# Nanobody variants against an Alcaligenaceae copper chaperone

The binder covers a stretch of β-sheet on a copper chaperone from Alcaligenaceae, together with the adjoining loops and one side of a helix. This surface mixes hydrophobic side chains, charged and polar groups, and exposed backbone. All structures and outcomes here are computed, and none has been checked by experiment.

Target sequence: MKFNVTDMTCGHCVKSITEAIHAVAPDALVLCDLSTKLVQVDGEYLPQDIENAIKDAGFHSQAS

Starting nanobody (VHH): EVQLVESGGGLVQPGGSLRLSCAASGFTFSRYYMGWFRQAPGQEREFVAWINGKGSRTYYSDSAKGRFTISRDNAKNTVYLQMNSLKPEDTGVYFCAKLTLYFSVQDENASWGQGTQVTVSS

Co-folded model of the target and the binder:
Amino acid sequence: MKFNVTDMTCGHCVKSITEAIHAVAPDALVLCDLSTKLVQVDGEYLPQDIENAIKDAGFHSQAS
Amino acid sequence: EVQLVESGGGLVQPGGSLRLSCAASGFTFSRYYMGWFRQAPGQEREFVAWINGKGSRTYYSDSAKGRFTISRDNAKNTVYLQMNSLKPEDTGVYFCAKLTLYFSVQDENASWGQGTQVTVSS
Repeated sequence: MKFNVTDMTCGHCVKSITEAIHAVAPDALVLCDLSTKLVQVDGEYLPQDIENAIKDAGFHSQAS
Repeated sequence: EVQLVESGGGLVQPGGSLRLSCAASGFTFSRYYMGWFRQAPGQEREFVAWINGKGSRTYYSDSAKGRFTISRDNAKNTVYLQMNSLKPEDTGVYFCAKLTLYFSVQDENASWGQGTQVTVSS
């Protein structure tokens, strides 16, 4: 699953987003790319739960 | 220590094919996702594909879909990238990476290989 996170602008943002996702999906792969603003997540989790975690951490997210 | 050695790059004409290999050591290969990335001169490194530890799930960038295939052989500790229908825009240095559960494309401390040059030119 893939999410556009346009306000992911720095390494601290990457850390915050990753920690928020791992709180609900502790064994998911989380791959962040600051240049594209894309967050890729792989695991047996619902995309809505992952998107909600990103939004609850204070970031804008839209599933791609 | 983690070591990743890419090979199989070269010069190829548009429409051609190459198969890249990445030999891995220093970690339990089958436990980790592996990824391929590339970097053109003057550009940021970009994601190409990843494969999970078992090899049962893969994911491709939009530019790689339908042309590239990532695979792995856990008995040989090797990940592959089969590249077909190559275009000049595929030119760059290709890197493999061991993907931890937390991975950032911009992480300079990540386990990157040395890279293999792919040049697509007529």

Residues are numbered sequentially along each chain, without an antibody numbering scheme. In the starting design, CDR3 runs along the target strand bearing V30 and C32, while CDR1 and CDR2 face target L29, Q40 and D42. Each mutant is made from the best design so far and compared with it.

## 1. R57Y

R57Y scores below the starting design and is dropped. Binder R57, in CDR2, forms a salt bridge with target D42. The mutant cannot be placed reliably on the target, but the loss of charge pairing is a likely cause, since tyrosine is neutral.

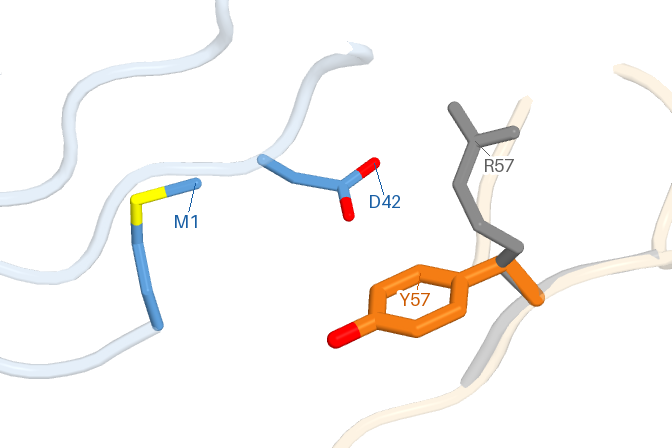
R57Y laid onto the earlier design's pose near target M1 and D42, with the old side chain gray, the new one orange and target residues blue. The close-ups each come from a single predicted structure, whose polar contacts are dashed; some don't hold up in repeat predictions, and the text doesn't count them.

## 2. Y33F

Y33F is a predicted loss. Binder Y33, in CDR1, rests against target L29 and D42 and hydrogen-bonds to D42. Phenylalanine keeps the ring and removes only the hydroxyl, which suggests that this bond matters, although the mutant's own contacts are uncertain.

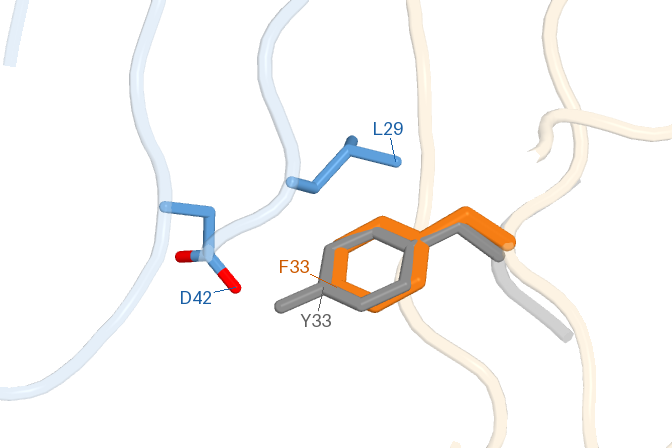
Y33F beside target L29 and D42.

## 3. W50K and L99Y

Together, W50K and L99Y are inferior by the score. Binder W50 lies against target L29 and D42 and hydrogen-bonds to Q40, while binder L99 only grazes target L29 and L31. No dependable pose emerges. Losing the broad indole ring, crowding the interface with tyrosine, or both could be responsible.

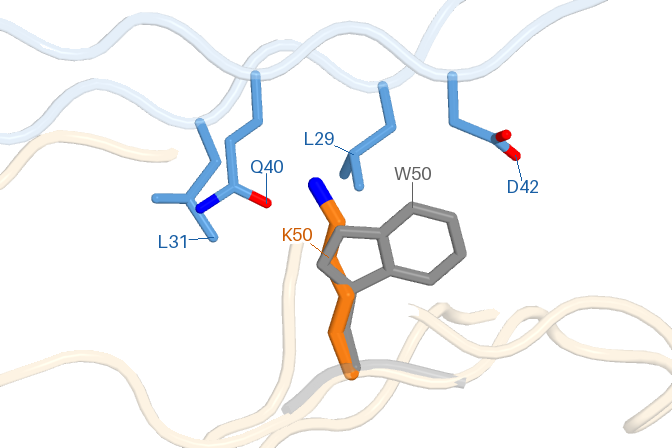
W50K laid onto the earlier pose, with target L29, L31, Q40 and D42.

## 4. S104N

S104N scores about level with the starting design and is not kept. Binder S104, in CDR3, hardly reaches target V14 and C32. Asparagine makes fuller contact with V14, and binder V105 now meets target L31, yet these additions bring no clear benefit.

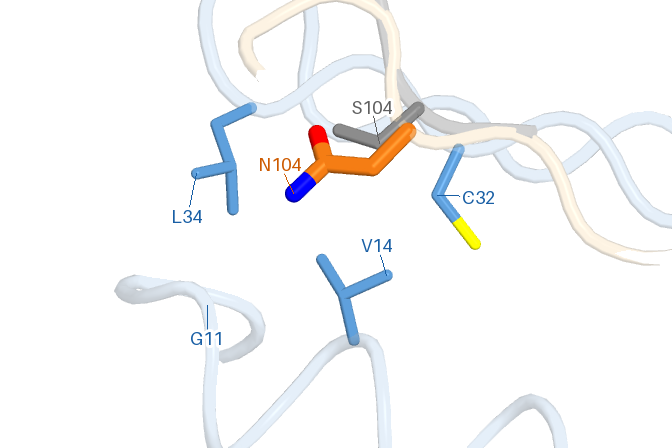
S104N among target G11, V14, C32 and L34.

## 5. F103V and Q106W

The mutant with F103V and Q106W scores below the starting design. Binder F103 makes backbone hydrogen bonds with target V30 and C32 and leans on L31. Binder Q106 hydrogen-bonds to target D33 and the backbone of L34. Valine offers less surface and tryptophan lacks glutamine's amide, but the mutant's placement is uncertain and neither change is tested alone.

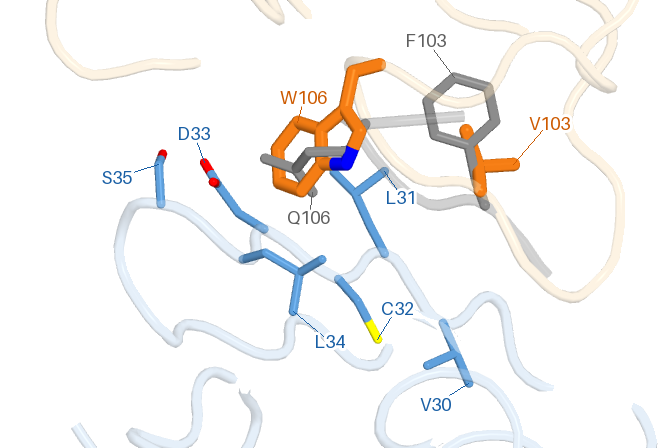
F103V and Q106W along target residues V30 to S35.

## 6. L101V

L101V leaves the score essentially unchanged, so leucine stays. The binder side chain trades contact with target D27 for contact with H22. Its backbone hydrogen bond to target V30 persists, which may explain why either side chain is tolerated.

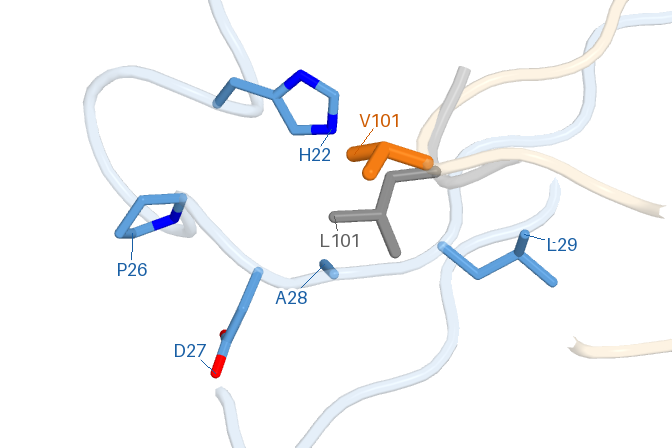
L101V near target H22, P26, D27, A28 and L29.

## 7. Y102R and S104F

Combining Y102R with S104F gives a predicted loss. Binder Y102 sits against V14 and T18 of the target helix, with binder S104 nearby. Arginine may suit this largely nonpolar patch poorly, or phenylalanine may be too bulky at 104. With two changes and no trustworthy pose, the cause stays open.

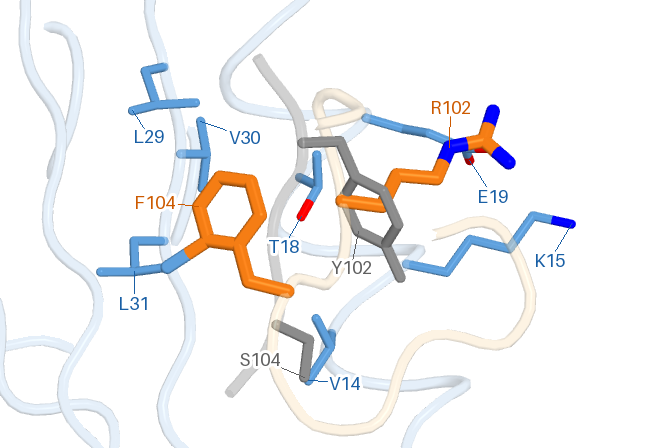
Y102R and S104F with target V14, K15, T18, E19 and L29 to L31.

## 8. R57V

By the score, R57V is inferior to the starting design. Valine is short and uncharged, so it cannot replace the salt bridge to target D42. Its contacts are unresolved, but losses with both tyrosine and valine point to a role for arginine's charge.

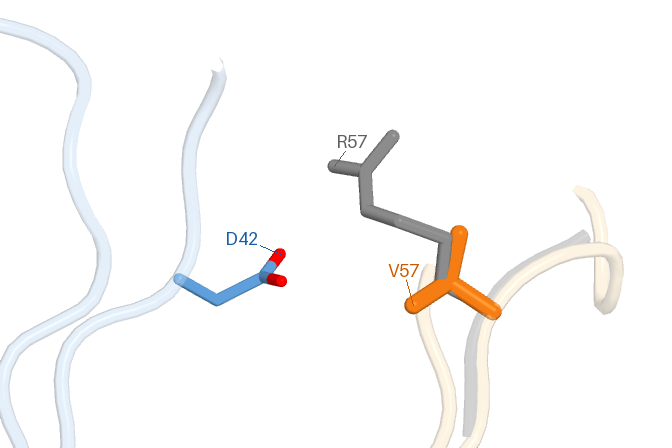
R57V opposite target D42.

## 9. V105P

V105P roughly ties with the starting design and is not carried forward. Proline keeps contact with target D33 but has no backbone NH, and this position's hydrogen bond to target C32 disappears. Binder S104 gains a bond to the C32 backbone, which may compensate.

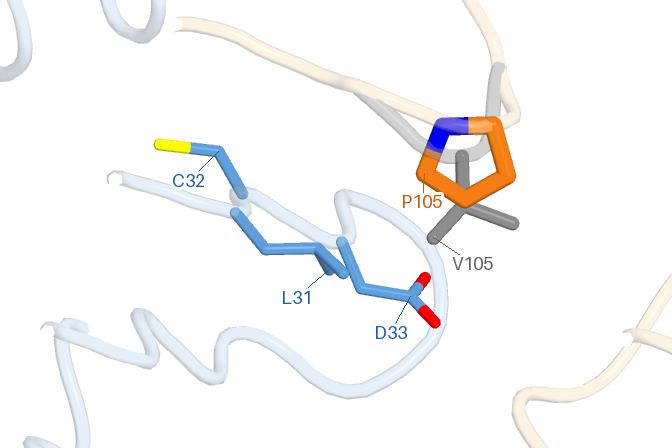
V105P beside target L31, C32 and D33.

## 10. Y33L

Y33L scores below the starting design, which remains the best design so far. Leucine could offer hydrophobic contact to target L29, but its side chain cannot hydrogen-bond to D42. Although the mutant has no reliable pose, the result agrees with Y33F in suggesting a need for the hydroxyl.

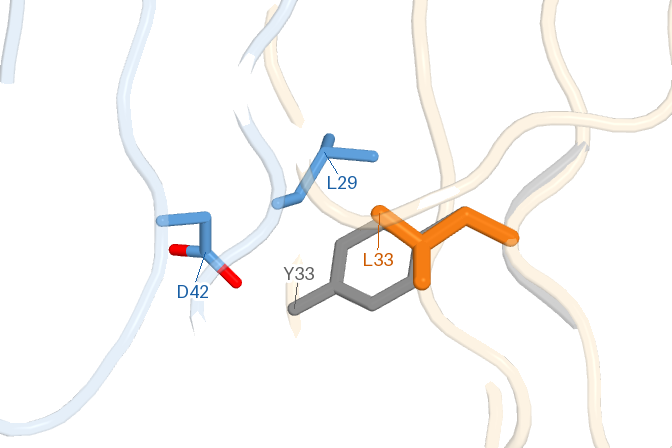
Y33L laid onto the earlier pose, with target L29 and D42.

## 11. Y59Q

Y59Q is a predicted gain and becomes the best design so far. Binder Y59, in CDR2, contacts target Q40, whereas glutamine lies against target K2. A flexible, polar side chain may fit beside lysine more comfortably than a rigid ring, though the swap of contacts does not fully explain the gain.

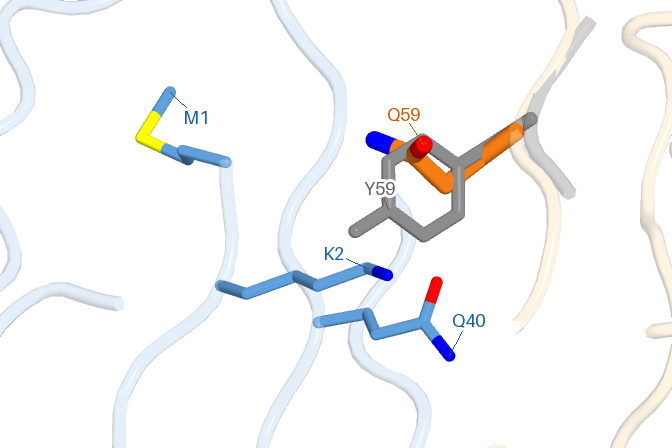
Y59Q near target M1, K2 and Q40.

## 12. Y33F and L101V

With Y33F and L101V added, the mutant scores far below the Y59Q design. It lacks the hydroxyl that bonds to target D42, and its position on the target is unclear. On the starting design, Y33F alone is a loss and L101V is neutral, so Y33F is the likelier cause. The contacts do not explain why this drop is larger.

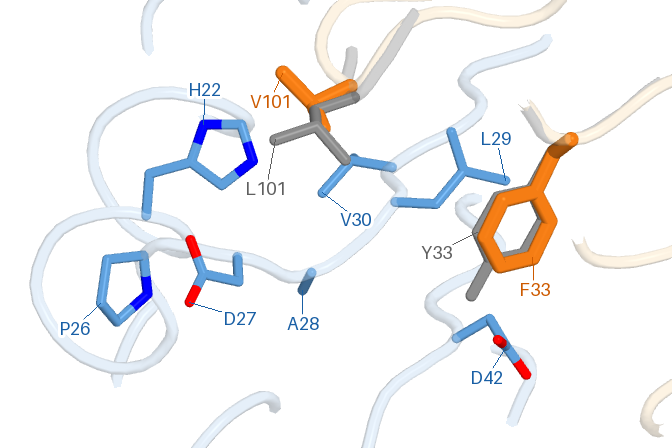
Y33F and L101V with target H22, P26 to V30, and D42.

## 13. L99D

L99D brings a large predicted loss. Binder L99 makes only glancing contact with target L29 and L31, and the mutant yields no credible pose. A charged carboxylate beside two leucines would plausibly shed water without gaining a partner. Even a lightly contacting position can therefore be sensitive to chemistry.

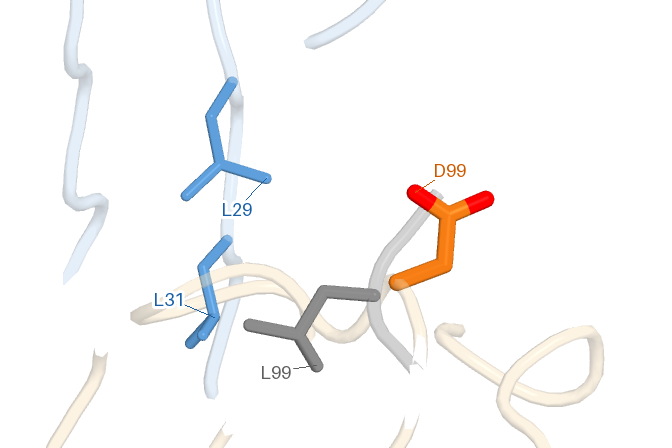
L99D laid onto the earlier pose, next to target L29 and L31.

## 14. Y33N and W50H

The pair Y33N and W50H is inferior by the score to the Y59Q design. Both original binder rings cover target L29 and D42, with Y33 bonding to D42 and W50 to Q40. The smaller replacements can form hydrogen bonds but may lack the reach and surface. The mutant's contacts are unknown, and the two effects cannot be separated.

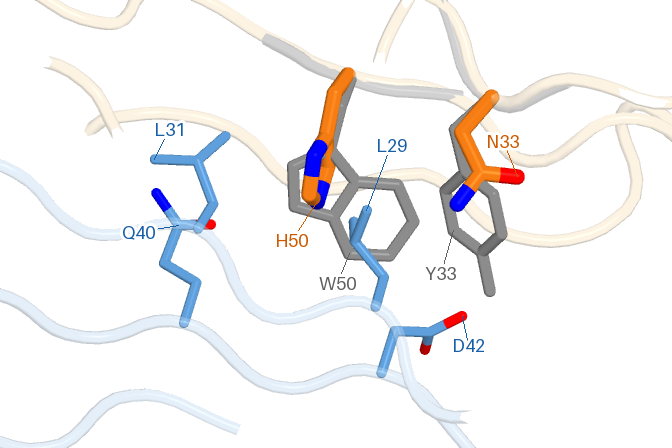
Y33N and W50H laid onto the earlier pose, with target L29, L31, Q40 and D42.

## 15. Y102F and S104V

Y102F with S104V scores above the Y59Q design, and both changes are kept. In that design, binder Y102 contacts target T18, whereas F102 meets both V14 and T18. Binder V104, like serine, only brushes target V14 and C32. Removing two hydroxyls may suit this nonpolar patch, but neither change can be credited alone.

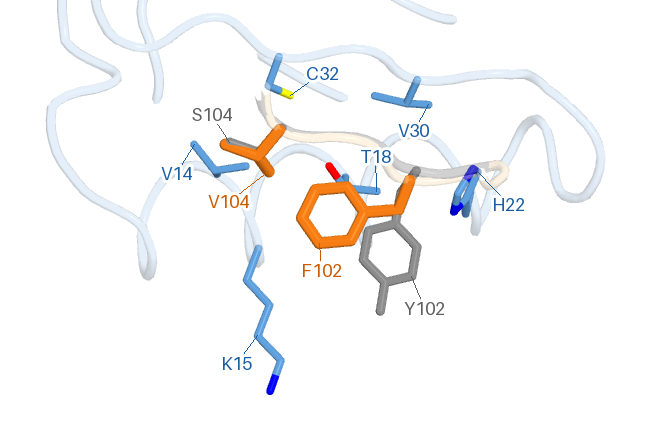
Y102F and S104V near target V14, K15, T18, H22, V30 and C32.

## 16. V104L

V104L is superior by the score to the best design so far and is kept. Where valine scarcely reaches the target, leucine settles against V14, C32 and L34. Its extra length probably fills a hydrophobic space between the target's helix, strand and loop.

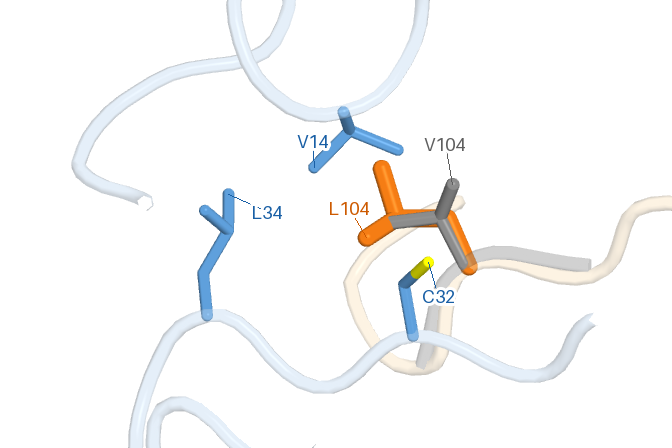
V104L among target V14, C32 and L34.

## The final design

The best design overall carries Y59Q, Y102F and S104L relative to the start. It scores far above the starting design, and its interface is predicted with moderate confidence.

Final sequence: EVQLVESGGGLVQPGGSLRLSCAASGFTFSRYYMGWFRQAPGQEREFVAWINGKGSRTQYSDSAKGRFTISRDNAKNTVYLQMNSLKPEDTGVYFCAKLTLFFLVQDENASWGQGTQVTVSS

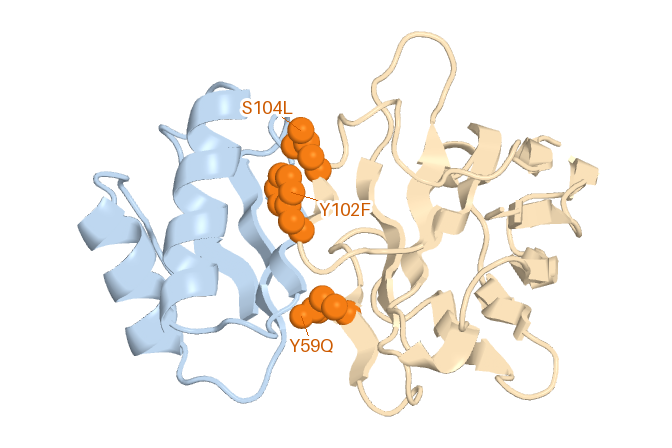
The whole final complex, with the target pale blue, the binder pale orange and the side chains that differ from the start as orange spheres.

## What this target wants from a binder

Around target L29, Q40 and D42, the predictions favor aromatic side chains that also hydrogen-bond, binder Y33 and W50, alongside the positive charge of R57. The evidence is firmest for 33 and 57, since W50 is never changed alone. Glutamine is preferred to tyrosine at binder position 59, next to target K2, which also bonds to the backbone of binder Y60 in the final model.

In CDR3, the modelled backbone of residues 101, 103 and 105 pairs with target V30 and C32. Binder F103 covers target L31, and binder Q106 bonds to target D33 and L34. Valine at 101 or proline at 105 is tolerated as a single change. Toward target V14, the predictions favor hydrophobic binder side chains: phenylalanine at 102 combined with a leucine at 104, long enough to reach target C32 and L34.

The predictions argue against removing the binder's Y33 hydroxyl or R57 charge, and against placing an acid at 99 beside the target's leucines. They also disfavor F103V with Q106W, and Y102R with S104F, although these are assessed only as pairs.